Designing a minibinder for a sigma factor-like protein

The site on this target, a sigma factor-like helix-turn-helix DNA-binding protein from Flavobacteriaceae, poses a mixed chemical problem. Greasy helical surfaces lie beside lysines and a glycine-containing loop, and a binder must cover them without stranding polar groups away from water. Every structure and binding outcome described here is computed, not measured.

The target sequence, possibly one domain of the protein: MEELDPPLINQLISKVTQEIKKLPPKCQAIFVLSKKDGLTNKEISEYMEVSVKTVEAHITNAFEILREKLGEEYSSFLFLLFGKYQGNPVISSSTTK

The starting binder, 82 residues long: PSLEESARRLREVFERAARRVADAERRGGSLREILRILRDFETEVKAVFAEADEEDLPVLERVFEEGRREGFLARYLEYFNQ

A model of the two together, with the target as the first chain:
Amino acid sequence: MEELDPPLINQLISKVTQEIKKLPPKCQAIFVLSKKDGLTNKEISEYMEVSVKTVEAHITNAFEILREKLGEEYSSFLFLLFGKYQGNPVISSSTTK
Amino acid sequence: PSLEESARRLREVFERAARRVADAERRGGSLREILRILRDFETEVKAVFAEADEEDLPVLERVFEEGRREGFLARYLEYFNQ
């Protein structure tokens, strides 16, 4: 029985995925294109016919919603799944409300 | 620390986290235990970046991205991209 239980990582992924599915429709579409399909913000902006700034805003909003719904204990998991270290010495999603 | 030392430490952080997660899953551990392992992982990654020379950060970012894609989340990334 214990050997047949789903891996704990898969259970965490399922919980995050459920919250992604509850995102506002455009926000969800953009987040999925960025994080699942791996499109750049420029590619998404061209596909969705919106500005790159608008794409960035939707992605930021998606993370804010996910952090609020999942709670602080998921912060490090979200960082591992979707976080980036891109030449910025301050690479943390500060708790900003 | 040199770039090579920082990169080696970062890879070791990924490998240790992978072992801890695998051990916890083999023992039938809790989701809270996994989340704690991941918190420790994030802390260790941040320490590597904080101690590194600023000029080395772009390379370390690539090492981090490689570890994420090829590490213990590789299966999730494949599933998520389906």
């Amino acid at each position: 029985m214990e050997e047949l239980d789903p891996p704990l990582i898969n259970q965490l992924i399922s919980k995050v995925t459920q919250e992604i599915k509850k995102l506002p429709p455009k926000c969800q579409a953009i987040f999925v294109l960025s994080k699942k399909d791996g499109l750049t913000n420029k590619e998404i902006s061209e596909y969705m016919e919106v500005s790159v700034k608008t794409v960035e805003a939707h992605i930021t909003n998606a993370f804010e919603i996910l952090r609020e719904k999942l709670g602080e204990e998921y912060s490090s998991f979200l960082f591992l799944l979707f976080g980036k270290y891109q030449g910025n010495p301050v690479i943390s999603s500060s708790t900003t409300k | 620390p040199s770039l090579e030392e920082s990169a080696r430490r970062l890879r070791e952080v990924f490998e240790r986290a992978a072992r801890r997660v695998a051990d916890a899953e083999r023992r039938g551990g809790s989701l809270r235990e996994i989340l704690r392992i991941l918190r420790d992982f994030e802390t260790e990654v941040k320490a590597v970046f904080a101690e590194a020379d600023e000029e080395d950060l772009p390379v370390l970012e690539r090492v981090f991205e490689e570890g994420r894609r090829e590490g213990f989340l590789a299966r999730y990334l494949e599933y998520f991209n389906q």

This four-helix binder is the current lead until a variant improves on it. Each variant is made from, and compared with, the current lead.

Variant 1. E61N, in helix 3, is predicted to be tolerated. Binder Glu61 touches target Tyr85 and Gln86 and hydrogen-bonds to the backbone of Gln86 and Gly87. Asparagine keeps no lasting contact, suggesting that these loop interactions contribute little. The edit is not kept.

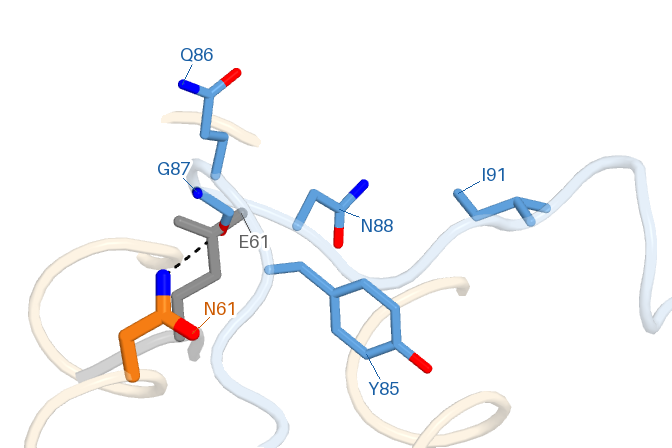
E61N, with the old side chain gray, the new one orange, and target residues including Tyr85, Gln86 and Gly87 blue. Here and below, any dashes link polar atoms that lie close in one sampled model; the text goes by what most predictions agree on, which may be fewer bonds.

Variant 2. L35S with F80L is expected to hurt, and is dropped. In helix 2, serine trades leucine's contacts with target Leu12, Glu73 and Tyr74 for a hydrogen bond to the Glu73 backbone. In helix 4, position 80 leaves target Ile20 and Phe82 for Lys36. Lost hydrophobic contact is a plausible cause, though neither edit is isolated here.

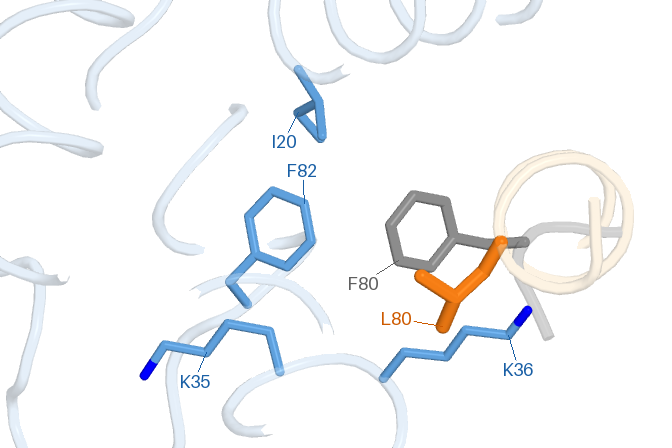
F80L near target Ile20, Lys36 and Phe82.

Variant 3. R68L and L73W leave the modelled interaction about the same. Leucine in helix 3 cannot make arginine's hydrogen bonds to the target backbone at Leu80, Leu81 and Gly83, but it still touches Leu80, as does the tryptophan in helix 4. Those bonds seem dispensable or compensated here. Neither edit is kept.

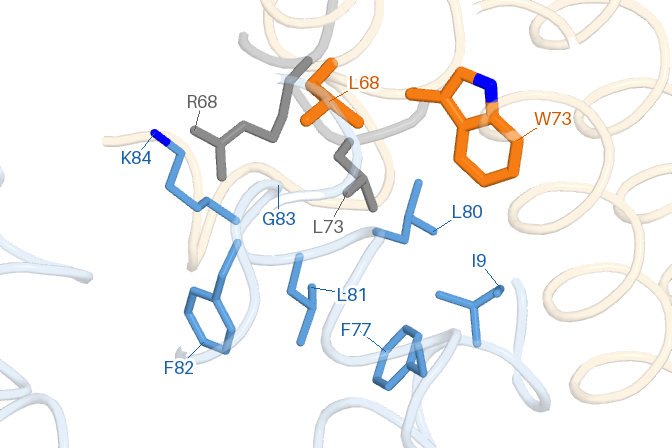
R68L and L73W around target Leu80, Leu81 and Gly83.

Variant 4. E61F plus Y79M is predicted to be neutral. Binder position 61 gives up its loop hydrogen bonds and meets target Val90, while position 79 in helix 4 shifts from target Ile13 to Asn10. The exchanges apparently bring no net gain, and the current lead stands.

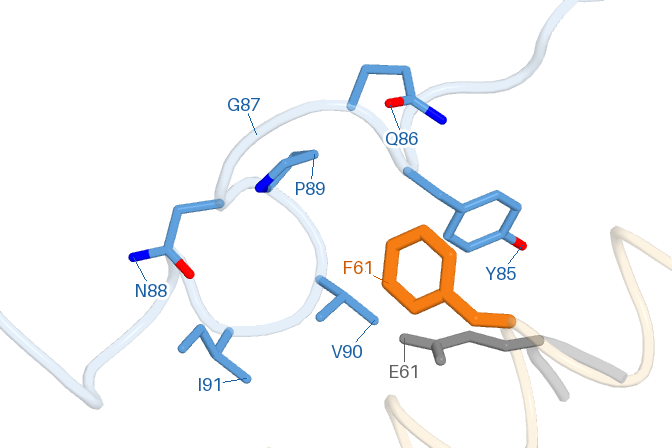
E61F beside target residues Tyr85 through Ile91.

Variant 5. E61Y with L73I is expected neither to help nor to hurt. Tyrosine leaves glutamate's partners for target Ile91, and isoleucine reaches target Leu81 as well as Leu80. Binder position 61 appears undemanding. Both edits are set aside.

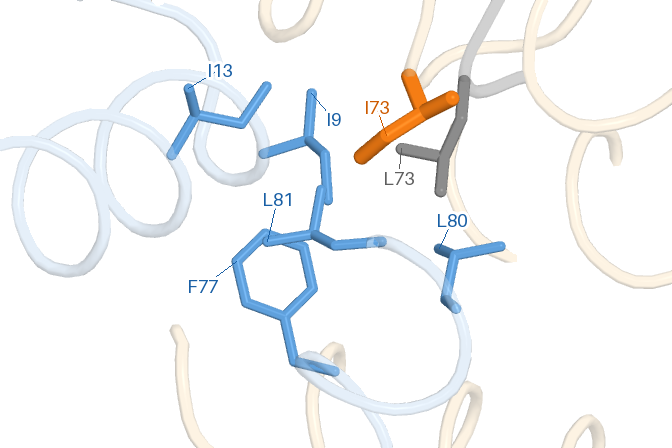
L73I near target Phe77, Leu80 and Leu81.

Variant 6. With F41A and Y76V, the modelled interaction gets stronger, and both edits enter the current lead. Binder Ala41 in helix 2 still touches target Leu80, while Val76 in helix 4 keeps target Ile13 and adds Leu81. Removing bulky rings may let the helices settle better against this greasy surface, but the credit cannot be divided.

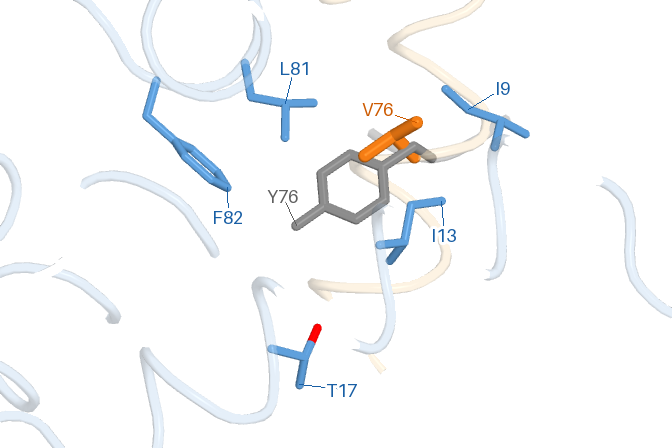
Y76V near target Ile13 and Leu81.

Variant 7. L73F and R75K, both in helix 4, are predicted to be tolerated. Binder position 73 moves from target Leu81 to Leu80, exchanging one hydrophobic partner for another. Binder Arg75 only grazes target Ile9 and Asn10, so lysine probably forfeits little by losing touch. Neither is retained.

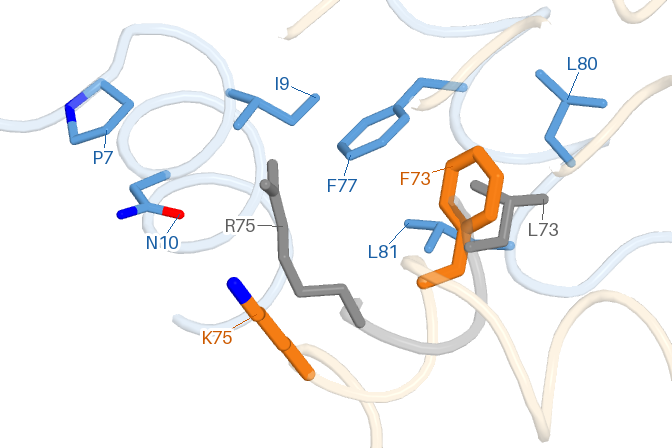
L73F and R75K with target Ile9, Asn10, Leu80 and Leu81.

Variant 8. F49S, in helix 2, makes little predicted difference and is not kept. Serine preserves the contact with target Tyr85 and adds a backbone hydrogen bond to it. Binder Leu10 and Val45 also close in on that tyrosine, perhaps compensating for the missing ring.

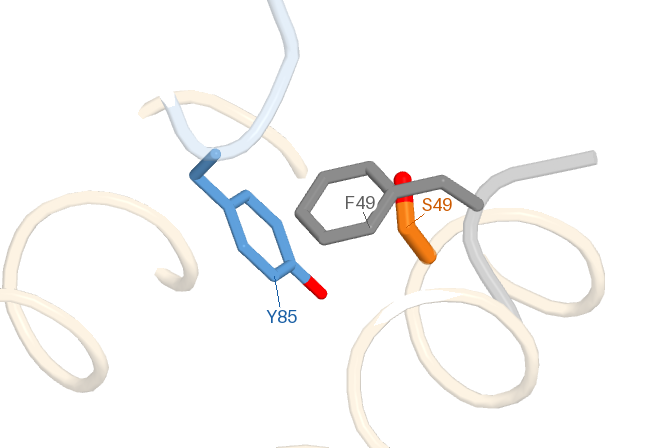
F49S beside target Tyr85.

Variant 9. F72Y, in helix 4, is predicted to be advantageous and joins the current lead. Phenylalanine touches only target Ile9, whereas tyrosine lies against Ile9, Ile13 and Phe77. No hydrogen bond to the target appears for the hydroxyl, so the benefit probably comes from a better-seated ring.

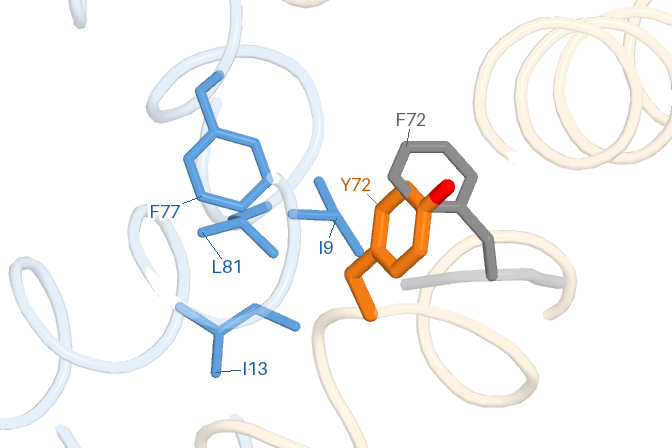
F72Y among target Ile9, Ile13 and Phe77, with the old binder laid onto the new pose.

Variant 10. E25I, in helix 1, is predicted to be severely damaging and is discarded. Binder Glu25 hydrogen-bonds to the backbone of target Leu8 and Ile9. These begin a helix, where free amide groups welcome a carboxylate, and isoleucine cannot supply such a cap. This remains an inference, since the variant yields no reliable bound structure.

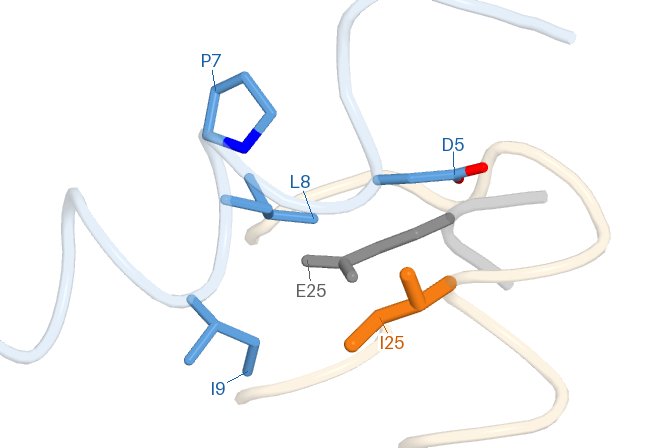
E25I near target Pro7, Leu8 and Ile9.

Variant 11. L35F together with L57W is expected to help, and both carry forward. Binder Phe35 keeps target Leu12 and Glu73 and adds Tyr74. In helix 3, Trp57 reaches target Tyr85 and Gly87, where leucine had no stable partner. Either larger aromatic may cover more surface, and binder Glu65 also gains a salt bridge to target Lys35.

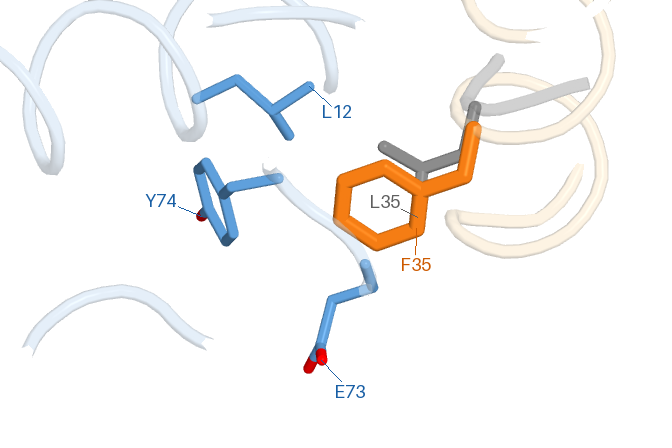
L35F beside target Leu12, Glu73 and Tyr74.

Variant 12. With R68W and Q82E, the modelled interaction gets weaker, so the current lead stays. Tryptophan loses arginine's hydrogen bonds to the target backbone, and binder Phe49 and Trp57 slip off target Tyr85. The binder's terminal Glu82 merely brushes target Lys36. Since variant 3 tolerates losing such bonds, tryptophan's bulk is a likelier cause, though it is not isolated.

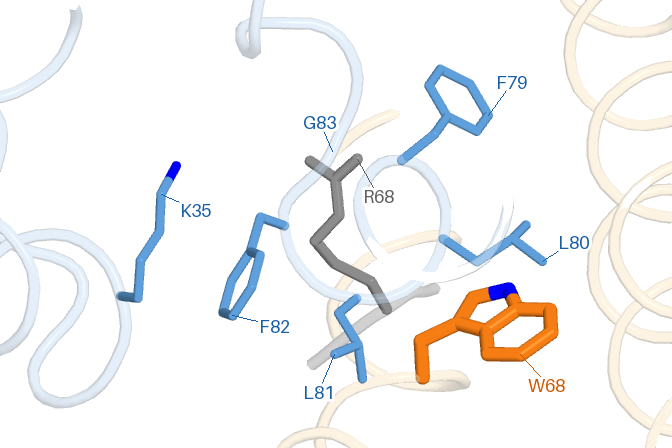
R68W near target Lys35 and Phe79 through Gly83.

Variant 13. F80L alone is predicted to be tolerated but is not adopted. Leucine retains target Thr17, Ile20 and Lys21 while losing Val32, so a smaller hydrophobic group seems sufficient. This points toward L35S as the problem in variant 2, although the surrounding design differs.

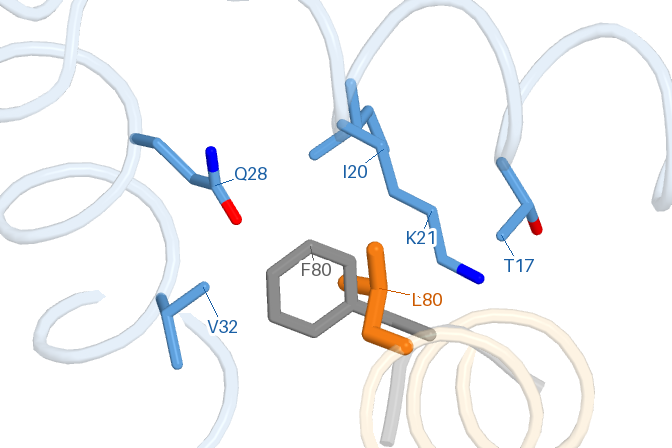
F80L among target Thr17, Ile20, Lys21 and Val32.

Variant 14. E25W with I34R is expected to hurt badly, and both are discarded. Tryptophan loses the hydrogen bonds to target Leu8 and Ile9 and finds no lasting partner. Arginine in helix 2 still touches target Leu8, though its charge may suit that neighbor poorly. Together with variant 10, this suggests that the helix cap matters greatly.

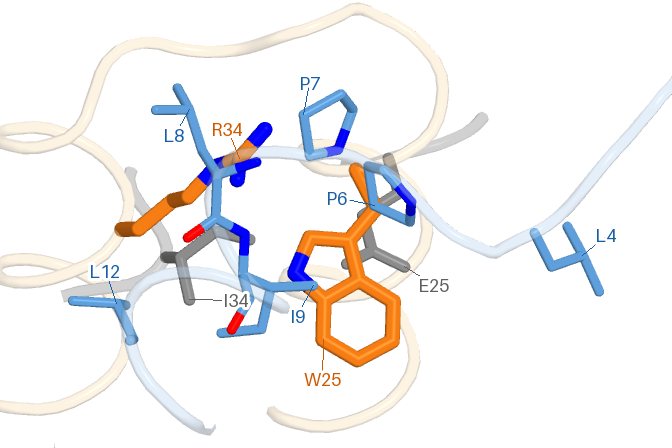
E25W and I34R around target Pro7, Leu8, Ile9 and Leu12.

Variant 15. R68Q, Y79L and N81D are predicted to be advantageous together, and all enter the current lead. Glutamine removes a positive charge near target Lys35 while preserving hydrogen bonds to the Leu80 and Gly83 backbone. Binder Leu79 touches target Ser14 as well as Thr17, and binder Asp81 turns a glancing contact with target Lys36 into a salt bridge. Better charge matching is plausible, but no single edit can claim the gain.

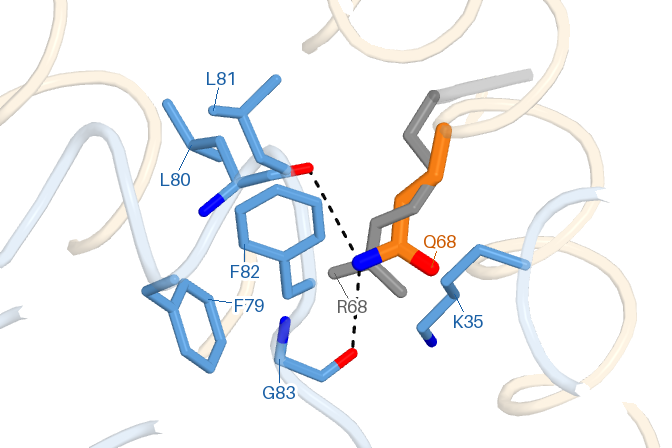
R68Q near target Lys35, Leu80 and Gly83.

Variant 16. F64Q, L73G and F80L leave the modelled interaction essentially unchanged. In helix 3, glutamine exchanges contact with target Phe79 for a hydrogen bond to the Gly83 backbone. Glycine largely releases target Lys35 and Phe82, and leucine swaps target Val32 for Thr17. Gains may offset losses, and nothing carries forward.

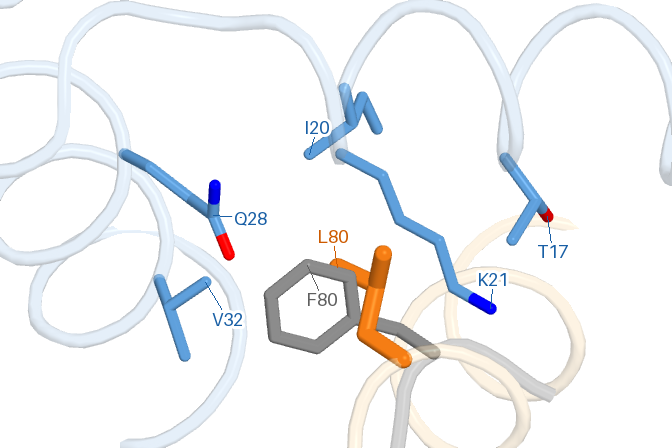
F80L with target Thr17, Ile20, Lys21 and Val32.

Variant 17. E65M, V76L and F80Y are predicted to be neutral overall. Methionine in helix 3 forfeits a salt bridge to target Lys84. Binder Leu76 adds target Val16, Ile20 and Phe82, and binder Tyr80 hydrogen-bonds to target Gln28 and Lys21. The contacts alone do not explain why this fuller interface does no better. The current lead stands.

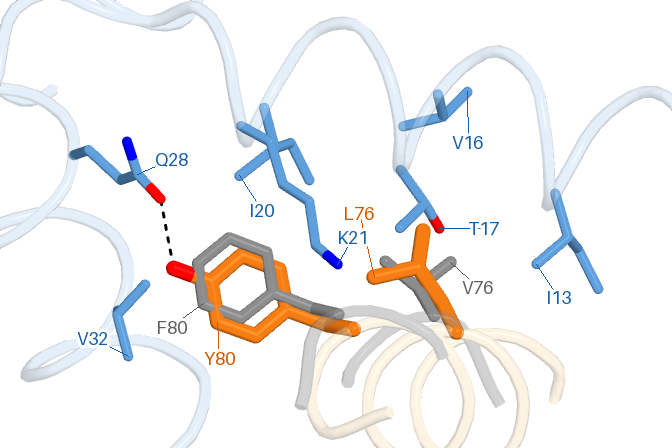
F80Y and V76L near target Ile13, Val16, Ile20 and Gln28.

Variant 18. L73G by itself is predicted to be tolerated and is not kept. Leucine rests against target Lys35 and Phe82, whereas glycine only skims Leu81 and Phe82. Binder Val76 picks up target Val16 and Thr17. With residues from glycine to tryptophan accepted, binder position 73 seems to contribute little.

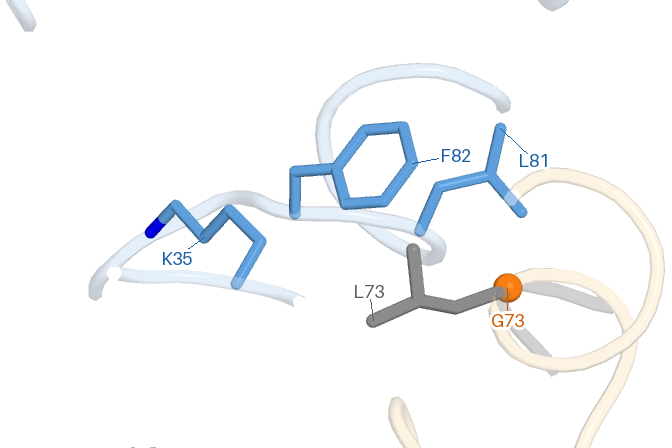
L73G beside target Lys35, Leu81 and Phe82.

The best design is variant 15, which carries L35F, F41A, L57W, R68Q, F72Y, Y76V, Y79L and N81D. It is predicted to be far better than the start, and its interface is modelled with confidence.

Its sequence: PSLEESARRLREVFERAARRVADAERRGGSLREIFRILRDAETEVKAVFAEADEEDWPVLERVFEEGQREGYLARVLELFDQ

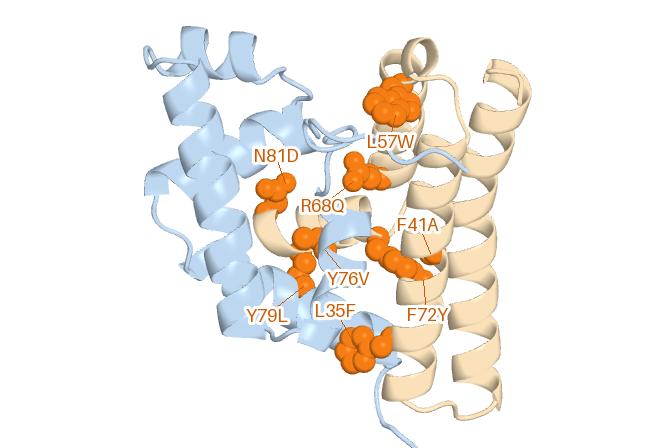
The whole final complex, with the target pale blue, the binder pale orange and side chains that differ from the start as orange spheres.

Above all, the predictions favor binder Glu25, apparently as a cap for the target helix at Leu8 and Ile9. They also favor tyrosine at binder position 72, against target Ile9, Ile13 and Phe77, the only gain traced to a single edit.

From combined edits, they favor aromatics at binder positions 35 and 57, facing target Tyr74 and Tyr85 respectively, and smaller aliphatic residues at 41 and 76. Near target Lys35 and Lys36, they favor a neutral hydrogen-bond donor at binder position 68 and an acid at 81, accompanied by leucine at 79. Binder positions 49, 61 and 73 appear permissive, and 80 can accept leucine or an aromatic.

The predictions argue most strongly against hydrophobic replacements for binder Glu25 and, more tentatively, against a small polar residue at 35 or a bulky ring at 68.